# An antibody Fv against a Streptomyces RelE/ParE toxin

The binder covered a helix, the glycine- and serine-rich loop after it, and neighbouring strands of a Streptomyces type II toxin-antitoxin system RelE/ParE family toxin. All structures and binding effects here are model predictions, and experiments might tell a different story.

Target: MTMRIAYTPAADAELRGLTPERRKEFDRDMAVLARAPYGCGSSPVRGERDRRDATVANIAFITYLVSEAVLTVTVVKAVRLP

Starting Fv: VH: QVQLQESGPGLVAPSQSLSITCTVSGFSLTSSRVNWVRQPPGKGLEWLGMINSDGYTAYNSALKSRLSISKDNSKSQVFLKMNSLHTDDTARYYCARFFSVGKNYWGQGTTLTVSS VL: DIVLTQSPASLSASVGETVTITCRASGNIENVLAWYQQKQGKSPQLLVYSADYLADGVPSRFSGSGSGTQYSLKINSLQPEDFGSYYCQHDLYDISTFGGGTKLEIK

Here is the predicted structure of the unmutated complex.
């Protein structure tokens, strides 16, 4: 089941630093993550099943929350990789 | 660019221990998982284990008693150790960064021969 | 404890044919399945990820499909450079496993 993707203002601000080309690649891989938010090489943060870290397309390291109740993946932190 | 490179002893006697180092560049071990995979000559790929960004490890259950994976984040190195080697442990050993989202990266592998 | 069973173990086919390789999982792997091609003496190369997404640079004659426990890799119009070994892989949660492999030979 594919989840919606939402970004906090802090995550949005960091991701605005991407070039249009790299943002397109990032968005493509986020869509894949939203299909399987507990897979795709992601890891739980401090044992919390629904708070996860992942590296997306070698473009950004993200922390995101999975809410099955509202079918939403919320990116709460992003750090662009060099 | 992302790179992984394995280095190991090449030839080891049975009952001894293996130590292989994976040196990475182009990414941080504090934000990525690294996997170990081996392939015996003429045979398939076998996942050995992994180390997460926070240092958590998981292993192939059939080999778990003989394996240890560790890392040094500051040196960008991941270590695979395997005890009590058998001739069946002869294989090419890879470190890899699996990214079923987007890209994944493999080292070139290093060959281990276990022979008396 | 997820086991991936690939079939066939080996396959002979002619250039221009279409072939299908299957991978069956012992439990639901939620489309977290990849396909690799490996030429002798080389590292595996990613073909398909997340069941049906084509990796960058992979020719469109390759396609993946499936869901749940049943997955396939299809190669249309087989070319000489397509023979080698093929592996499926799952990477769900913290555990990864590979299928047993399929050796694809020309003829």

H: and L: mark the binder's heavy and light chains, numbered sequentially along each; unprefixed residues are the target's. The starting Fv served as the current lead until a mutant outperformed it.

## The loops around T55 and S43

The first mutant combined S to Y at position H:32, V to A at H:101 and N to G at L:31. H:V101 had packed against D29, while H:S32 grazed T55 and L:N31 grazed R35. It underperformed in silico. No reliable pose emerged, leaving the cause open.

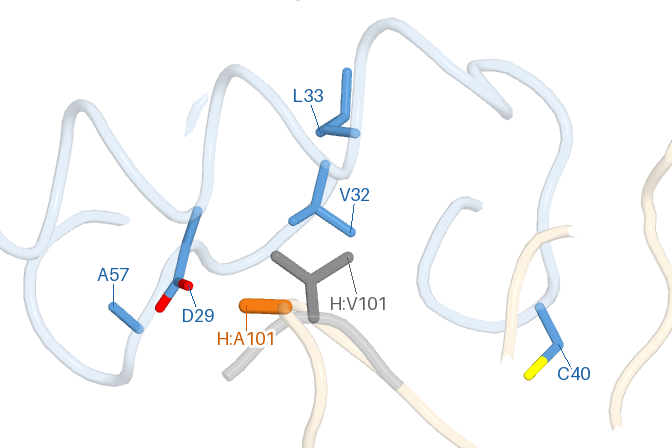
V to A at H:101 near D29, V32, L33, C40 and A57, with the old side chain gray, the new one orange and target residues blue. Throughout, dashed lines are the polar contacts of just the one model drawn; some don't hold up in repeat predictions, and the text doesn't count them.

S to Y at position H:32 returned with N to K at H:52 and I to Q at L:95. H:N52 had hydrogen-bonded to S43; L:I95 had no lasting contact. This mutant ranked lower. Its placement was uncertain, but lysine may have been too long to replace the asparagine.

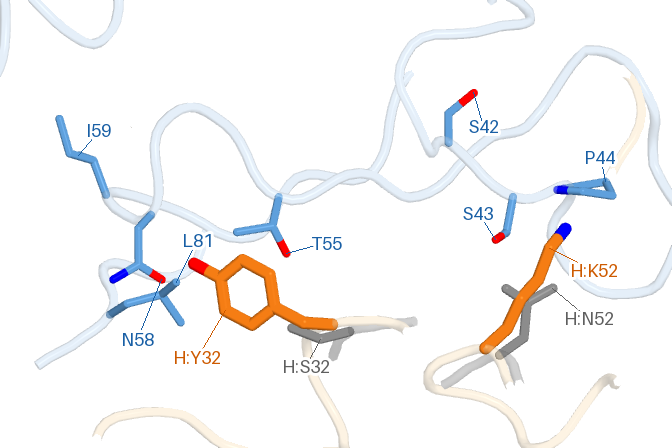
N to K at H:52 and S to Y at H:32, overlaid on the earlier pose near S43, P44 and T55.

Next came S to R at position H:31, S to T at H:100 and Y to D at L:93. The old residues had contacted T55 and F61, brushed C40, and packed against Y38, respectively. Predicted binding improved, making this the current lead. H:R31 kept the serine's contacts and H:T100 touched only lightly. L:D93 formed a backbone hydrogen bond with Y38 and salt bridges with R49 and R52, so charge pairing plausibly contributed.

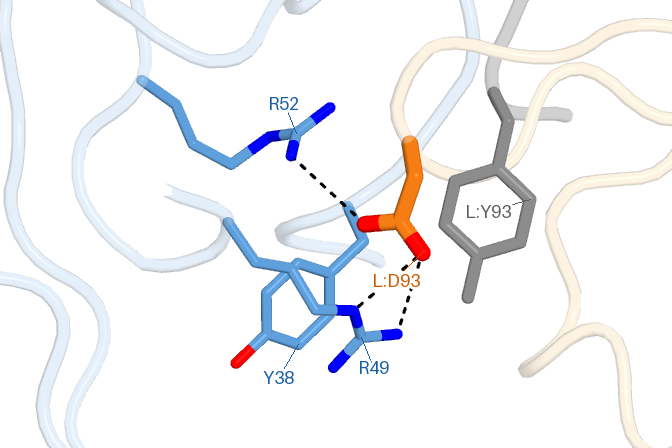
Y to D at L:93 with Y38, R49 and R52.

R to I at position H:33 accompanied Y to Q at H:56 and D to T at L:52. H:R33 had hydrogen-bonded to S43, L:D52 had paired with R35 in the starting design, and H:Y56 had no stable partner. The mutant came out behind in the prediction. It had no dependable pose; losing polar partners was a possible cause.

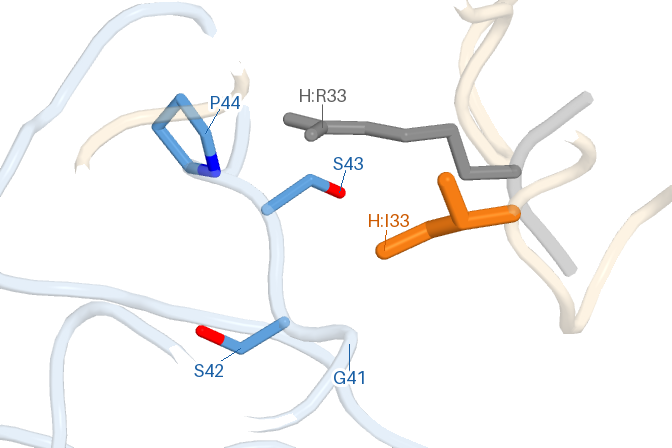
R to I at H:33 beside G41, S42, S43 and P44.

N to L at position H:52 and S to G at H:53 replaced the S43 hydrogen-bond partner and a serine skimming D53. The predicted loss was large. The complex could not be placed with confidence, though leucine's inability to hydrogen-bond through its side chain offered one explanation.

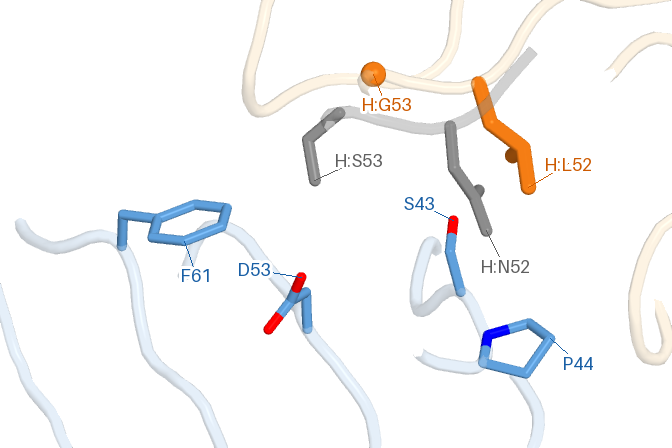
N to L at H:52 and S to G at H:53 near S43, P44, D53 and F61.

## The light chain at R49 and R52

S to D at position L:50, lightly touching V32, R35 and A36, was paired with D to M at L:93, the partner of R49 and R52. The mutant ranked far lower. No trustworthy pose resulted, but neutral methionine could not have kept the salt bridges, which probably mattered.

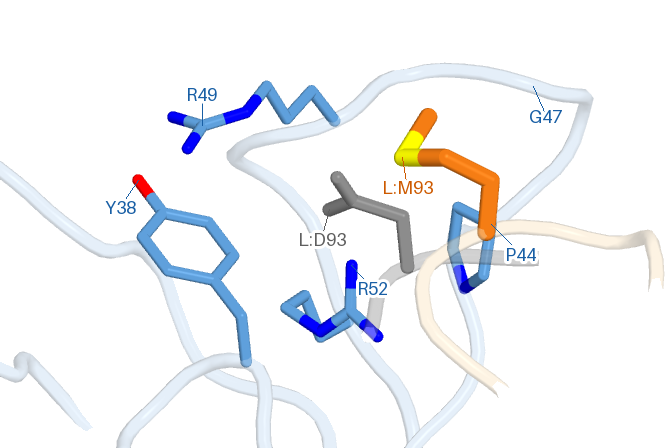
D to M at L:93 near Y38, R49 and R52.

## The heavy chain across the loop and strands

R to Q at position H:33 and F to S at H:99 changed a hydrogen-bond donor to S43 and a ring that by then only brushed C40 and G41. The pair outperformed the current lead in silico and replaced it. H:Q33 lay against G41 and bonded to the S42 backbone, while H:S99 packed on T55. H:R31 reached V79 and H:S53 met F61, although L:D93 lost its R52 bridge. Smaller polar residues may have let the heavy chain settle closer.

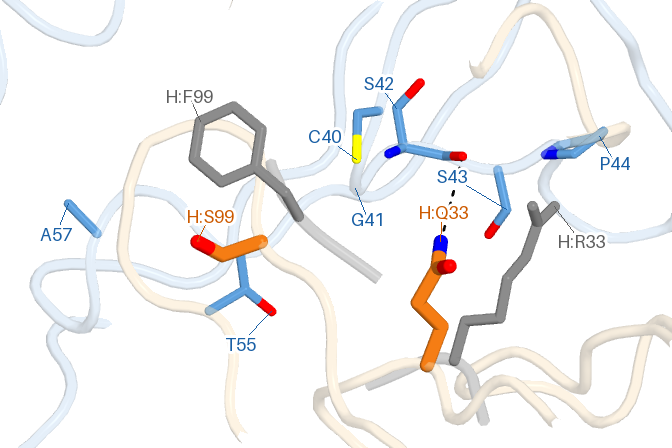
R to Q at H:33 and F to S at H:99 with G41, S42, S43 and T55.

R to Y at position H:31, which contacted T55, F61 and V79, came with N to Q at H:52, which bonded to S43 and the P44 backbone. Predicted binding was reduced. The tyrosine added L81 and the glutamine kept S43, but hydrogen bonds to the P44, S42 and R46 backbones disappeared. The longer amide may have displaced the binder from this loop.

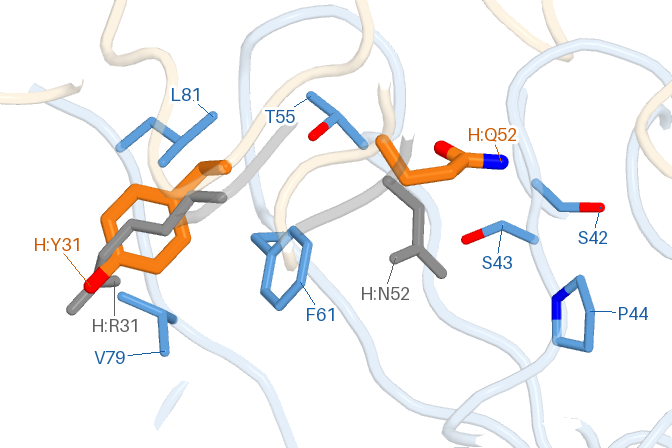
R to Y at H:31 and N to Q at H:52 with S43, P44, F61, V79 and L81.

S to Y at position H:32, where serine grazed T55 and F61, was now combined with A to M at L:55, which had no steady contact. This brought a predicted gain and became the current lead. H:Y32 packed against T55 and L81, H:S99 bonded to N58 and H:T100 met V56; L:M55 still lacked a partner. The ring was the likelier contributor, and its earlier losses may have reflected different companion mutations or surroundings.

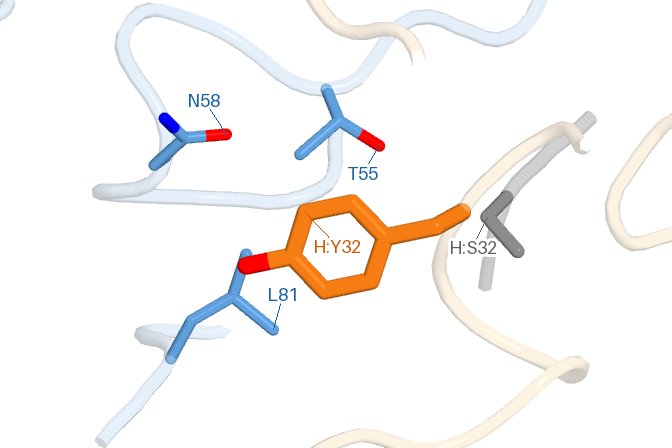
S to Y at H:32 with T55, N58 and L81.

## CDR-H3, CDR-L2 and their neighbours

Y to L at position H:32 and Y to L at L:49 removed rings that had rested on T55 and L81, and on V32, respectively; L:Y49 had also bonded to R28. The mutant fell far behind in the prediction. Neither leucine held a contact, suggesting that hydrophobicity without a ring's reach was insufficient.

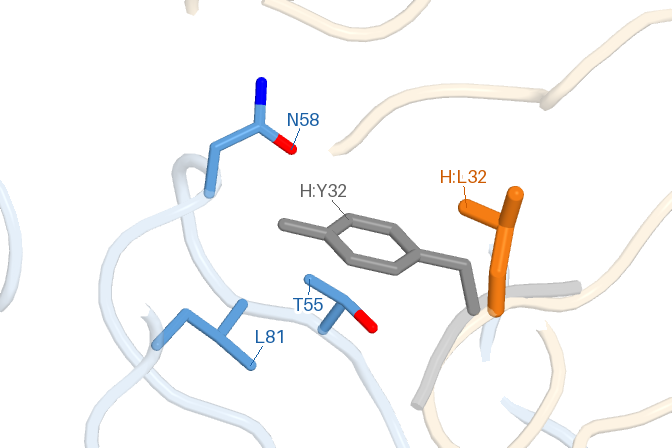
Y to L at H:32 near T55, N58 and L81.

T to A at position H:100 joined Y to F at L:49. The threonine had packed on V56 and bonded to the T55 and A57 backbones; the tyrosine had engaged R28 and V32. The mutant ranked lower. Alanine kept only the T55 backbone bond and phenylalanine only V32, so either missing hydroxyl, or the lost V56 packing, could have been responsible.

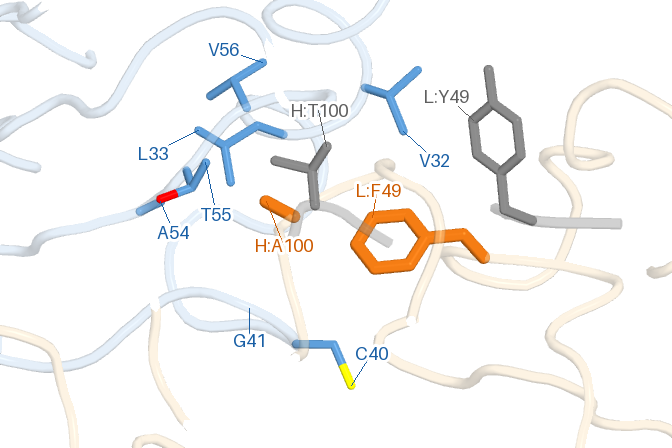
T to A at H:100 and Y to F at L:49 near V32, T55 and V56.

Y to F at position L:49 recurred with S to L at L:50 and Y to F at L:53. L:S50 had packed on V32 and bonded to R35, while L:Y53 skimmed R28 and R35. Predicted binding was sharply reduced. The rings packed on V32 and R35, but leucine made only glancing contact. Stripping these hydroxyls probably suited the arginine-bearing helix poorly.

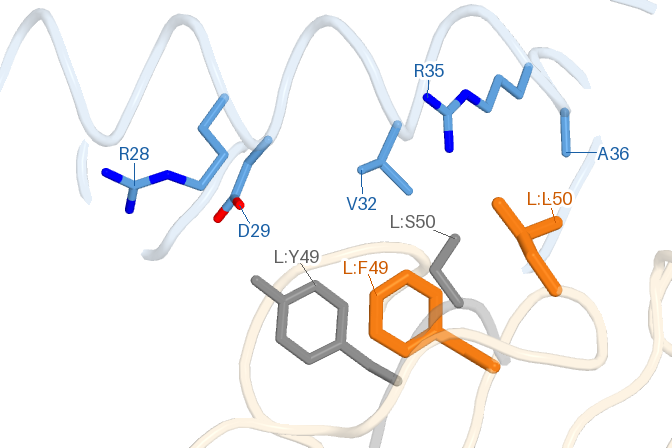
S to L at L:50 and Y to F at L:49 facing R28, V32, R35 and A36.

N to M at position H:52 and S to E at H:99 replaced the hydrogen-bond partners of S43 and N58. The mutant underperformed badly in silico. Without a credible pose, crowding by the longer side chains remained a conjecture.

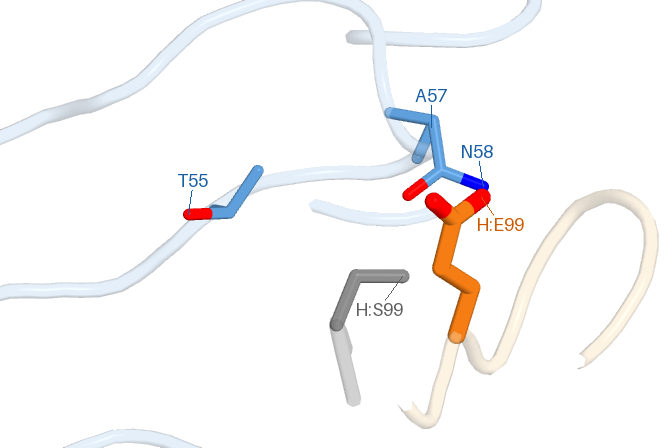
S to E at H:99, overlaid on the earlier pose near T55, A57 and N58.

M to T at position H:50, which grazed S43, came with T to D at H:100, which engaged T55, V56 and A57. A large predicted loss followed. H:T50 made no contact and H:D100 merely packed on T55. Aspartate lacked threonine's methyl and hydroxyl, and may have been repelled by nearby D29.

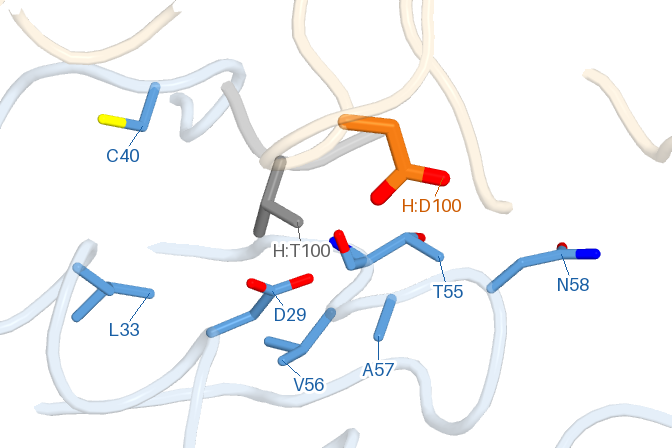
T to D at H:100 near D29, T55, V56 and A57.

M to Q at position H:50 and Y to K at H:105 altered residues that only brushed S43 and N58. The mutant came out behind in the prediction. Neither replacement held a target contact, and packing shifted elsewhere. The contacts gave no clear explanation.

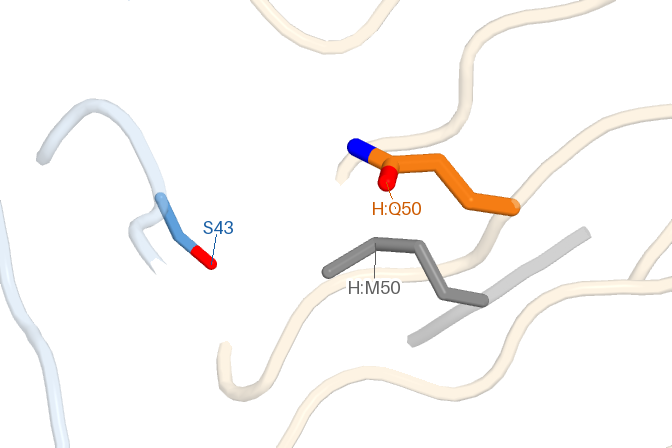
M to Q at H:50 near S43.

## CDR-H2 and the interface rim

D to G at position H:54 and L to D at L:92 changed residues lightly touching V45 and D53, and Y38 and G39, respectively. The mutant ranked higher and became the current lead. H:G54 made no contact, but H:Y56 moved onto R46 and G47, and H:N52 regained the P44 backbone; L:Y49 lost its R28 bond. L:D92 grazed Y38 and R49. Removing an acid near D53, adding one near R49, or glycine's flexibility could each have helped.

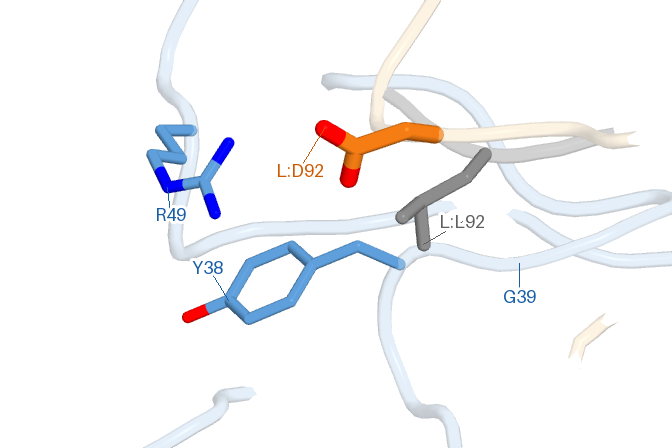
L to D at L:92 with Y38, G39 and R49.

Y to V at position H:32 and S to N at H:53 replaced residues packed against T55 and L81, and against F61. The mutant ranked far lower. The pose shifted: valine scarcely reached T55, and H:N53 bonded to S43 while H:N52 lost its bonds to S43 and P44. Losing the ring and rearranging this network probably both hurt.

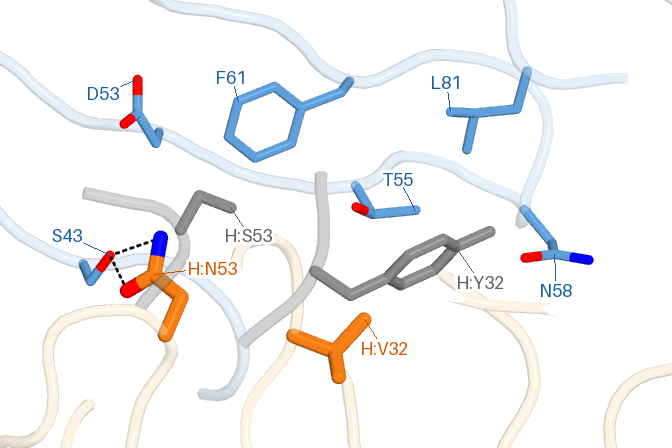
Y to V at H:32 and S to N at H:53 near S43, T55, F61 and L81.

## What the target wants from a binder

The best design carried H:R31, H:Y32, H:Q33, H:G54, H:S99, H:T100, L:M55, L:D92 and L:D93. It ranked far above the start, with a confidently predicted interface.

Final Fv: VH: QVQLQESGPGLVAPSQSLSITCTVSGFSLTRYQVNWVRQPPGKGLEWLGMINSGGYTAYNSALKSRLSISKDNSKSQVFLKMNSLHTDDTARYYCARFSTVGKNYWGQGTTLTVSS VL: DIVLTQSPASLSASVGETVTITCRASGNIENVLAWYQQKQGKSPQLLVYSADYLMDGVPSRFSGSGSGTQYSLKINSLQPEDFGSYYCQHDDDDISTFGGGTKLEIK

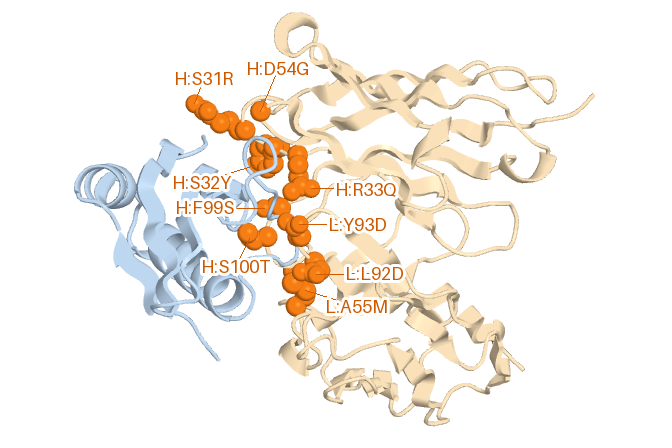
The final complex, with the target pale blue, the binder pale orange and side chains differing from the start as orange spheres.

Because mutations came in groups, individual preferences remained inferences. On the strands, the predictions favored tyrosine at H:32 against T55 and L81, beside H:R31 over F61 and V79. Around the S43 loop they favored polar H:Q33 and H:N52, with H:Y56 covering P44 to G47. In CDR-H3 they favored small hydroxyl residues: H:S99 for N58 and H:T100 for T55 to A57.

In the light chain, they favored an acid at L:93 facing R49 and R52, tyrosine at L:49 against V32, and serine at L:50. In the final model, H:K103 and L:D56 also paired with D29 and R28 on the helix.

The predictions disfavored mutants with longer or nonpolar replacements at H:52, aliphatic residues at H:32, acids at H:99 or H:100, methionine at L:93, or hydroxyls stripped from the helix-facing side.